# Tuning an antibody Fv against an autophagy-related protein

Target, an autophagy-related protein: MNPVTHFKVICEKADRTDIPTIDKKKYLVPSDLTVGQFVYVIRKRIKLAPEKAIFIFVDEILPPTAALMSAIYEEHKDEDNFLYVSYSGENTFGQKGWVELPSDA

Starting Fv (heavy chain H: and light chain L:, each numbered sequentially): VH: EVQLVQSGAEVKKPGASVKVSCKASGYTFDGYEIHWVRQAPGQGLEWIGGIGLDDGTTKYRQKFQGRVTMTADTSTSTVYMELSSLRSEDTAVYYCARMDDLGGPIRVLDPDMVWGQGTLVTVSS VL: DVQVTQSPSSLSASVGDRVTITCRSSQSLSDGGYISFLSWYLHKPGKAPQLLIYEASNRASGVPDRFSGSGSGTDFTLTISSLQPEDFATYYCMQGYDPPLTFGQGTKVEIK

Co-folded model of the target and the binder:
Amino acid sequence: MNPVTHFKVICEKADRTDIPTIDKKKYLVPSDLTVGQFVYVIRKRIKLAPEKAIFIFVDEILPPTAALMSAIYEEHKDEDNFLYVSYSGENTFGQKGWVELPSDA
Amino acid sequence: EVQLVQSGAEVKKPGASVKVSCKASGYTFDGYEIHWVRQAPGQGLEWIGGIGLDDGTTKYRQKFQGRVTMTADTSTSTVYMELSSLRSEDTAVYYCARMDDLGGPIRVLDPDMVWGQGTLVTVSS
Amino acid sequence: DVQVTQSPSSLSASVGDRVTITCRSSQSLSDGGYISFLSWYLHKPGKAPQLLIYEASNRASGVPDRFSGSGSGTDFTLTISSLQPEDFATYYCMQGYDPPLTFGQGTKVEIK
């Protein structure tokens, strides 16, 4: 059995969206969690209706759903050892080959 | 602010059942777990089990499996714990506690664990 | 199941004393040295338990800075730097790493 480590994430609403605001921002995320699994958890926390879309961004980039959050963390963590993640009900087209995340996971 | 209010004290005879309620107020009900912990006289704290509020998934400590049932009513923001086949050693103060559990492997870094006031259940003949 | 064991079971102390309580886990509660899933609670008769320390070393909101936690892996310590009259209570550690959630047997801190 491989040990599971955790890392620190701050997840905040991006400006100017009508998507619900999350009530807790700071999380411990296990090393084996995918981006898609993380999005599912955020959907539940903000009580987003299953037909509504949600997108997450790290450094303005929409990470692939199959990517590990731990890989995103190692590449994008801040000097304070938090990974900063934004969420929005709208995506941004035309940037860096973004892949739209599914609205239901 | 979030509060958990439990039903009042109960006196039961051996072999009976007790159902304790735990009503949440001041916060949204779903997206959390409610856990039940008891303390018998002269004893430490003992975890009984928990219920996820999104899907009703339960997990019970093995010694209570088969005697405990936890249910949730999201329309009234109330969780129930029913303990059957009561014995004198079930005499205890029963607490409900809301834990920040996202229904999976993620934990809130700054947990906001809210406890109910406790419900004394006395089992005597 | 993950077991946690406290030491001592009770202690007597005076106001102003430095108090230490230890908690040992049957398995590591750490995730590679960053996060330890160990909490400390204060409990007085007739009151709900009160969270003091989470993740081994972080004080919960509103908890005085005389309370501190340390340790990682399997060995953890709660320290009260200068005991106050309201600190006479029973203290529990709890592991939240792997269900079932488990508590130590408690440490009763009594007035000498």
């Amino acid at each position: 059995m491989n040990p599971v480590t955790h890392f620190k994430v701050i997840c905040e609403k991006a400006d100017r969206t009508d998507i619900p605001t999350i009530d807790k921002k700071k999380y411990l995320v296990p090393s084996d969690l995918t981006v898609g699994q993380f999005v599912y958890v955020i959907r539940k926390r903000i009580k987003l209706a299953p037909e509504k879309a949600i997108f997450i961004f790290v450094d303005e980039i929409l990470p692939p759903t199959a990517a590990l959050m731990s890989a995103i963390y190692e590449e994008h963590k801040d000097e304070d050892n938090f990974l900063y993640v934004s969420y929005s009900g709208e995506n941004t087209f035309g940037q860096k080959g973004w892949v739209e995340l599914p609205s239901d996971a | 602010e979030v509060q958990l209010v439990q039903s009042g004290a109960e006196v039961k005879k051996p072999g009976a059942s007790v159902k304790v309620s735990c009503k949440a107020s001041g916060y949204t009900f779903d997206g959390y777990e409610i856990h039940w912990v008891r303390q018998a006289p002269g004893q430490g704290l003992e975890w009984i089990g928990g219920i996820g509020l999104d899907d009703g998934t339960t997990k019970y400590r093995q010694k209570f499996q088969g005697r405990v049932t936890m249910t949730a009513d999201t329309s009234t923001s109330t969780v129930y714990m029913e303990l059957s086949s009561l014995r004198s050693e079930d005499t205890a103060v029963y607490y409900c506690a809301r834990m920040d559990d996202l229904g999976g492997p993620i934990r809130v870094l700054d947990p906001d664990m809210v406890w109910g006031q406790g419900t004394l259940v006395t089992v005597s003949s | 199941d993950v077991q946690v064991t406290q030491s001592p079971s009770s202690l007597s102390a005076s106001v102003g004393d430095r108090v230490t309580i230890t908690c040992r886990s049957s398995q590591s509660l750490s995730d590679g040295g960053y996060i330890s899933f160990l909490s400390w609670y204060l409990h007085k008769p007739g009151k709900a338990p009160q969270l003091l320390i989470y993740e081994a070393s972080n004080r919960a909101s509103g908890v005085p800075d005389r309370f501190s936690g340390s340790g990682s892996g399997t060995d953890f310590t709660l320290t009260i730097s200068s005991l106050q009259p309201e600190d006479f209570a029973t203290y529990y550690c709890m592991q939240g790493y792997d269900p079932p959630l488990t508590f130590g047997q408690g440490t009763k801190v009594e007035i000498k």

Every structure and binding effect described here came from a computational prediction, not from an experiment.

## H:Tyr27 to Glu, H:Ile106 to Met, H:Arg107 to Val, H:Val108 to Trp

The first design combined one CDR-H1 swap with three in CDR-H3. The starting Fv, which served as the working design, had no reliable placement on the target, so its contacts were unknown. The variant scored below it and was dropped. It could not be placed either, leaving the loss unexplained.

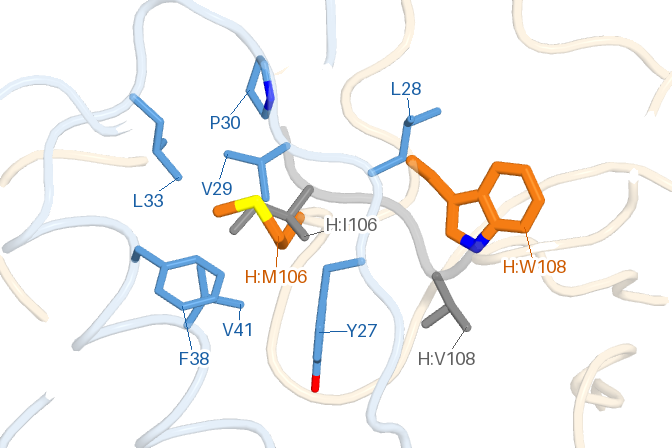
H:Ile106 to Met and H:Val108 to Trp, with old side chains in gray, new ones in orange, and target residues including Tyr27, Leu28 and Val41 in blue. Here and below, any dashes link polar atoms that lie close in one sampled model; only those that persist from model to model count as bonds in the text.

## H:Tyr27 to Lys, L:Phe37 to Ser

Two aromatic residues with unknown partners, in CDR-H1 and CDR-L1, became polar. The pair was predicted to be tolerated, but brought no gain and was not kept. The binding geometry remained uncertain.

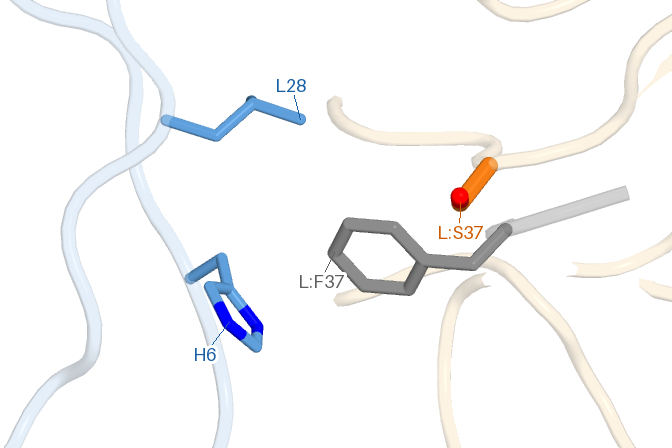
L:Phe37 to Ser, with target His6 and Leu28.

## H:Gly31 to Lys, H:Asp100 to Ile

These swaps added a positive charge to CDR-H1 and removed a negative one from CDR-H3. The design was predicted to bind more weakly and was set aside. No dependable contacts emerged to show which swap mattered.

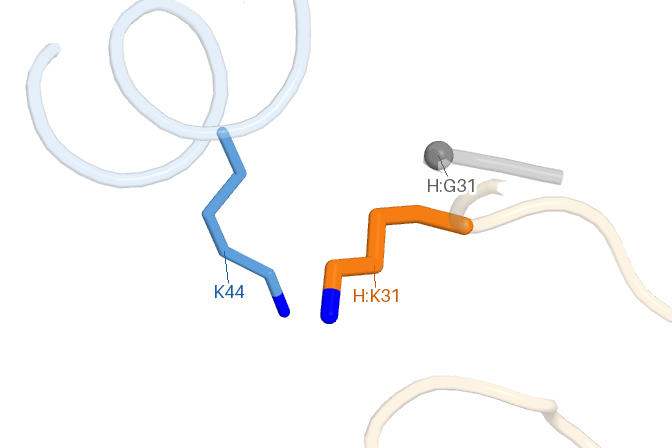
H:Gly31 to Lys, with target Lys44.

## H:Tyr32 to Trp, H:Arg107 to Tyr

Here CDR-H1 received a larger ring, and CDR-H3 traded a charge for an aromatic group. The predicted effect was negative, so the starting Fv stayed. With neither complex well defined, no structural reason could be given.

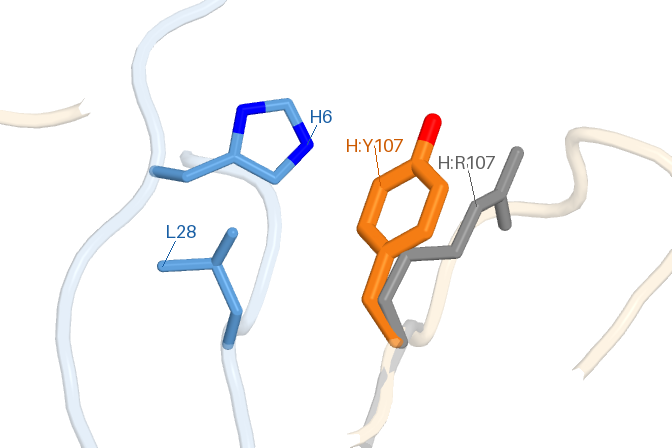
H:Arg107 to Tyr, with target His6 and Leu28.

## H:Asp100 to Gln, H:Val108 to Asp

Together, these swaps moved a negative charge along CDR-H3. The design scored about level with the working design and was not adopted. It did yield interpretable contacts: H:Asp108 lay against target Lys24 and formed a salt bridge with target Arg45, while H:Gln100 had no consistent partner. A plausible salt bridge was thus no guarantee of tighter predicted binding.

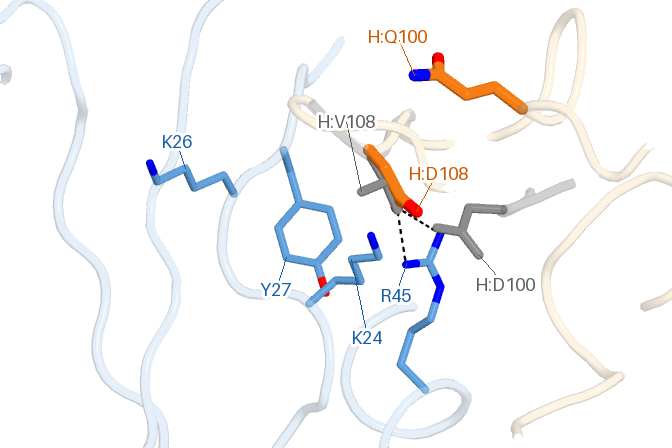
H:Val108 to Asp and H:Asp100 to Gln, with target Lys24, Lys26, Tyr27 and Arg45.

## H:Leu102 to Ile, H:Val108 to Ile

Two conservative swaps reshaped hydrophobic side chains in CDR-H3. Predicted binding was essentially unchanged, and the Fv still lacked a clear position on the target. Neither swap was carried forward.

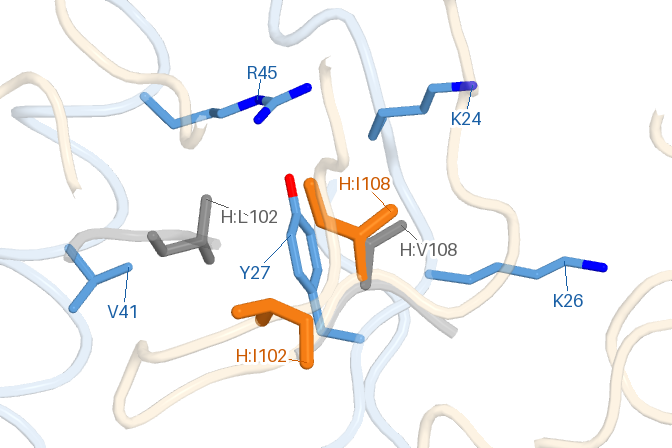
H:Val108 to Ile and H:Leu102 to Ile, with target residues including Lys24, Tyr27 and Val41.

## H:Asp100 to Glu, H:Gly103 to Trp, H:Arg107 to Leu, H:Asp112 to Trp

This design made CDR-H3 bulkier and more hydrophobic. It was a poorer predicted binder and was discarded. The extra nonpolar surface produced no trustworthy complex, so the cause stayed unclear.

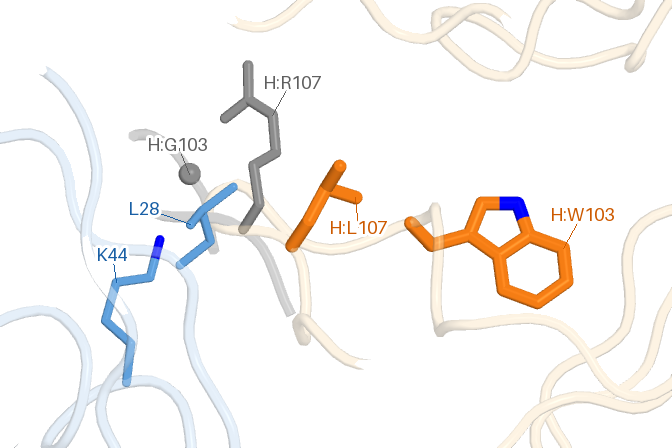
H:Arg107 to Leu and H:Gly103 to Trp, with target Leu28 and Lys44.

## H:Gly31 to Asn, H:Leu109 to Asp

An amide entered CDR-H1 and an acid replaced a leucine in CDR-H3, both at positions with no established contacts. The Fv was predicted to bind far more tightly and became the working design.

H:Asp109 formed a salt bridge with target Lys8, rested against the target strand from Lys26 to Leu28, and made a main-chain hydrogen bond with the backbone of Lys26. H:Asn31 only brushed target Asp23, Arg45 and Lys47. The charge pair may have anchored CDR-H3 along the strand in a way leucine could not, although neither swap was tested alone.

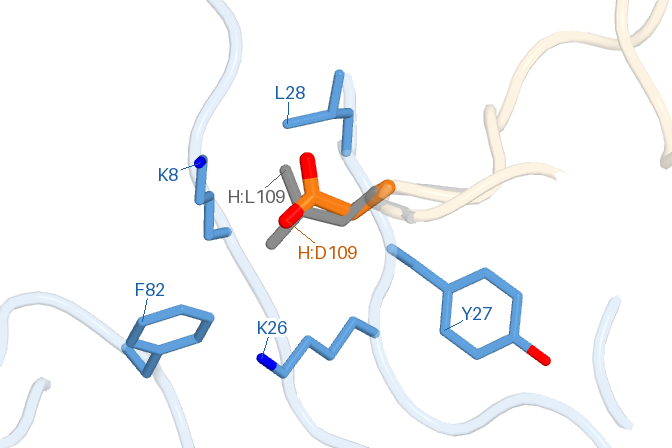
H:Leu109 to Asp, with target Lys8, Lys26, Tyr27, Leu28 and Phe82.

## H:Ile106 to Pro, L:Gly33 to Lys

In CDR-H3, H:Ile106 sat against a hydrophobic patch formed by target Tyr27, Leu33, Phe38 and Val41. In CDR-L1, L:Gly33 grazed target Thr5. The variant scored far below the working design and was rejected.

It also lost its defined placement. Proline may have removed useful packing and distorted the loop, or lysine may have fitted poorly where glycine had allowed a tight turn.

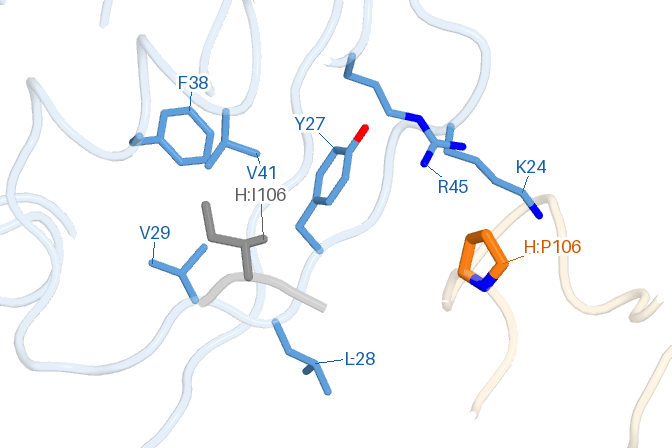
H:Ile106 to Pro, overlaid on the working design's pose, with target residues including Tyr27, Phe38 and Val41.

## H:Asp55 to Leu, H:Asp109 to Arg, H:Asp112 to Leu, L:Asp31 to Ser

Four aspartates were replaced. H:Asp109 held the salt bridge to target Lys8, and L:Asp31 in CDR-L1 contacted target Thr5 and hydrogen-bonded to His6. H:Asp55 in CDR-H2 and H:Asp112 in CDR-H3 made glancing contact with target Lys44 and Lys24, respectively.

The combination was predicted to be severely damaging and was dropped. No reliable complex remained. Removing acids from a lysine-rich interface, and putting arginine opposite target Lys8, probably spoiled the charge match, though the blame could not be divided among the swaps.

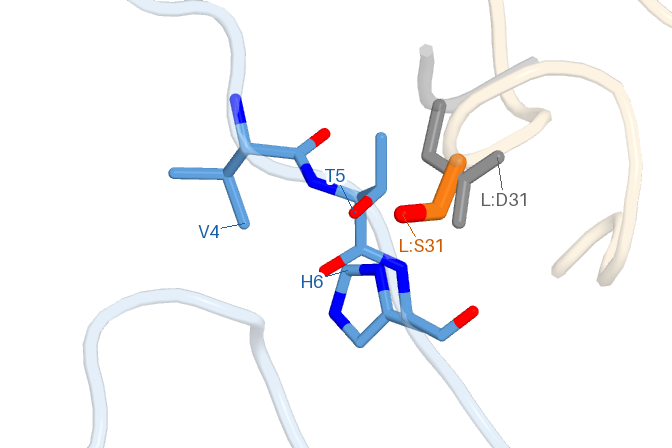
L:Asp31 to Ser, overlaid on the working design's pose, with target Val4, Thr5 and His6.

## H:Arg107 to Gln, H:Pro111 to Gln

Within CDR-H3, H:Arg107 leaned on target Leu28 and shared a backbone hydrogen bond with it, while H:Pro111 just reached target Lys24. With both changed to glutamine, the design was predicted to bind more weakly and was not kept.

H:Gln107 preserved the backbone bond but lost the packing, and H:Gln111 made no lasting contact. A backbone hydrogen bond between H:Asp110 and target Lys24 also disappeared, although L:Ile35 gained contact with target Lys8. Reduced packing or a floppier loop could explain the decline.

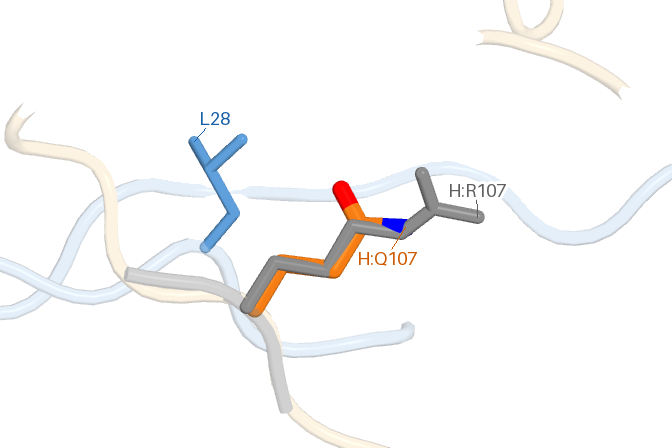
H:Arg107 to Gln, with target Leu28.

## H:Tyr32 to Phe, L:Gly32 to Pro

Both old residues made only light contact: H:Tyr32 in CDR-H1 with target Asp23 and Arg45, and L:Gly32 in CDR-L1 with target Val4 and Thr5. The predicted effect was strongly negative, and the working design stood.

The variant could no longer be placed with confidence, which such faint contacts did not readily explain. The tyrosine hydroxyl may have mattered beside charged residues, or proline may have bent CDR-L1 and displaced the neighboring L:Asp31.

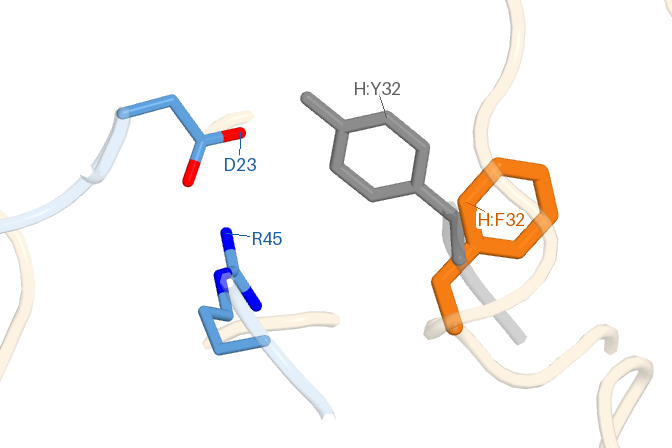
H:Tyr32 to Phe, overlaid on the working design's pose, with target Asp23 and Arg45.

## H:Val108 to Ile, H:Met113 to His

H:Val108 nestled against target Lys24 and Tyr27, whereas H:Met113, further along CDR-H3, had no regular partner. This design was a better predicted binder, and both swaps entered the working design.

H:Ile108 kept the same neighbors, and H:His113 did not engage the target. Nearby, H:Pro105 gained packing against target Val41, but H:Ile106 lost target Leu33 and Phe38. Target Lys24 lost its bond to H:Asp110 and came close to the like-charged H:Arg98.

These mixed changes gave no simple explanation. Isoleucine may have filled the space better once the loop was anchored, which would fit its lack of benefit alongside H:Leu102 to Ile earlier. An indirect effect of H:His113 was also possible.

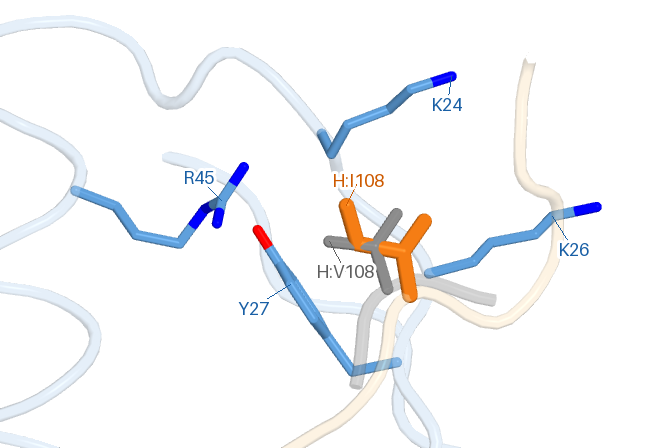
H:Val108 to Ile, with target Lys24, Lys26, Tyr27 and Arg45.

## H:Asp55 to Asn, H:Thr57 to Asn, L:Tyr34 to Gly, L:Asp98 to Ser

L:Tyr34 in CDR-L1 skimmed target Tyr73 and Asn81, while the other three residues, in CDR-H2 and CDR-L3, had no persistent contacts. The predicted effect was neutral, and the design was not adopted. None of the new residues engaged the target, suggesting that these positions were peripheral.

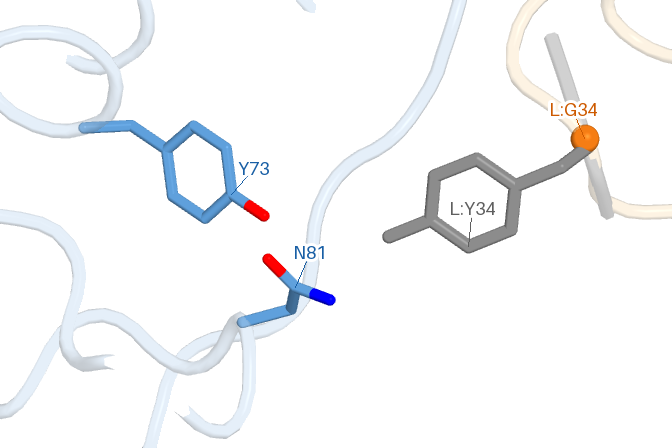
L:Tyr34 to Gly, with target Tyr73 and Asn81.

## H:Asp30 to Thr, L:Tyr34 to Gly, L:Gly96 to His, L:Pro99 to Ala

H:Asp30 in CDR-H1 formed a salt bridge with target Lys47. L:Tyr34 still lay at the edge of target Tyr73 and Asn81, and the two CDR-L3 residues had no stable contacts. The variant scored above the working design, and all four swaps were kept.

H:Thr30 replaced the salt bridge with a hydrogen bond to the same lysine, while the new light-chain residues stayed out of regular contact. L:Ile35 gained packing against target Lys8, and L:Asp31 lost packing against target His6 but kept its hydrogen bonds. The contacts did not single out a cause, though the light-chain loops may have settled more favorably.

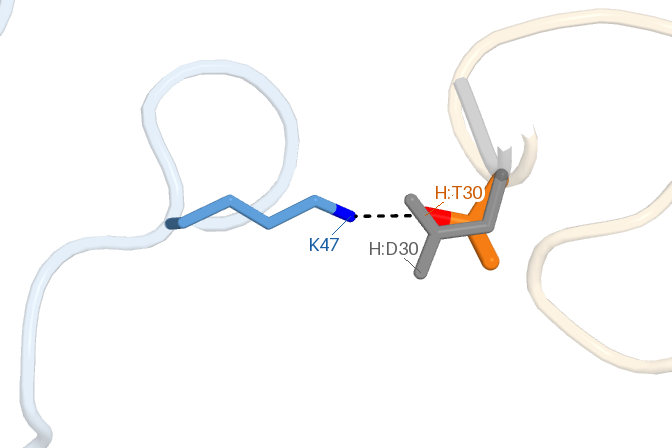
H:Asp30 to Thr, with target Lys47.

## The resulting Fv and what the target wants

The best design overall was: VH: EVQLVQSGAEVKKPGASVKVSCKASGYTFTNYEIHWVRQAPGQGLEWIGGIGLDDGTTKYRQKFQGRVTMTADTSTSTVYMELSSLRSEDTAVYYCARMDDLGGPIRIDDPDHVWGQGTLVTVSS VL: DVQVTQSPSSLSASVGDRVTITCRSSQSLSDGGGISFLSWYLHKPGKAPQLLIYEASNRASGVPDRFSGSGSGTDFTLTISSLQPEDFATYYCMQHYDAPLTFGQGTKVEIK

It carried H:Asp30 to Thr, H:Gly31 to Asn, H:Val108 to Ile, H:Leu109 to Asp, H:Met113 to His, L:Tyr34 to Gly, L:Gly96 to His and L:Pro99 to Ala. It was predicted to bind far more tightly than the start, through a confidently modelled interface.

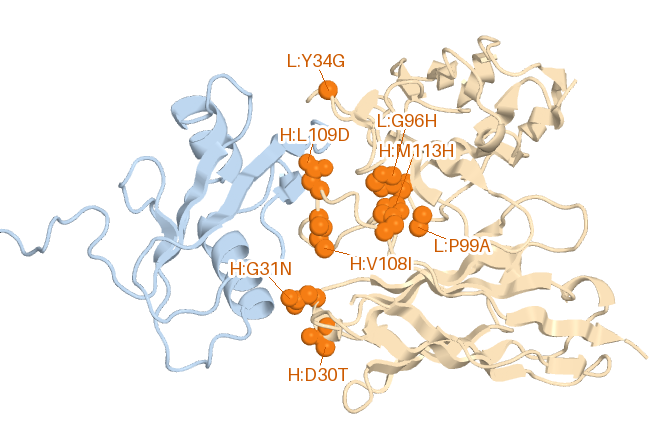
The whole final complex, with the target in pale blue, the binder in pale orange and side chains that differ from the start as orange spheres.

The predictions favored a CDR-H3 lying along the target strand, with backbone hydrogen bonds from H:Arg107 to Leu28 and from H:Asp109 to Lys26. Hydrophobic side chains supported it: H:Pro105, H:Ile106 and H:Ile108 together covered target Tyr27, Leu33 and Val41, while L:Ile35 and L:Phe37 met target His6 and Leu28.

Around this core, they favored acids facing the target's lysines: H:Asp109 and L:Glu55 at Lys8, H:Asp112 at Lys24, and H:Asp54 at Lys44. Neutral hydrogen-bonding side chains suited CDR-H1, where H:Thr30, H:Asn31 and H:Tyr32 collectively engaged target Asp23, Arg45 and Lys47. L:Asp31 supplied hydrogen bonds to target His6.

The warnings all came from combined swaps. Within that limit, the predictions argued against stripping the interface acids or reversing the charge of H:Asp109, replacing H:Arg107 or H:Tyr32, and putting proline in place of H:Ile106 or L:Gly32.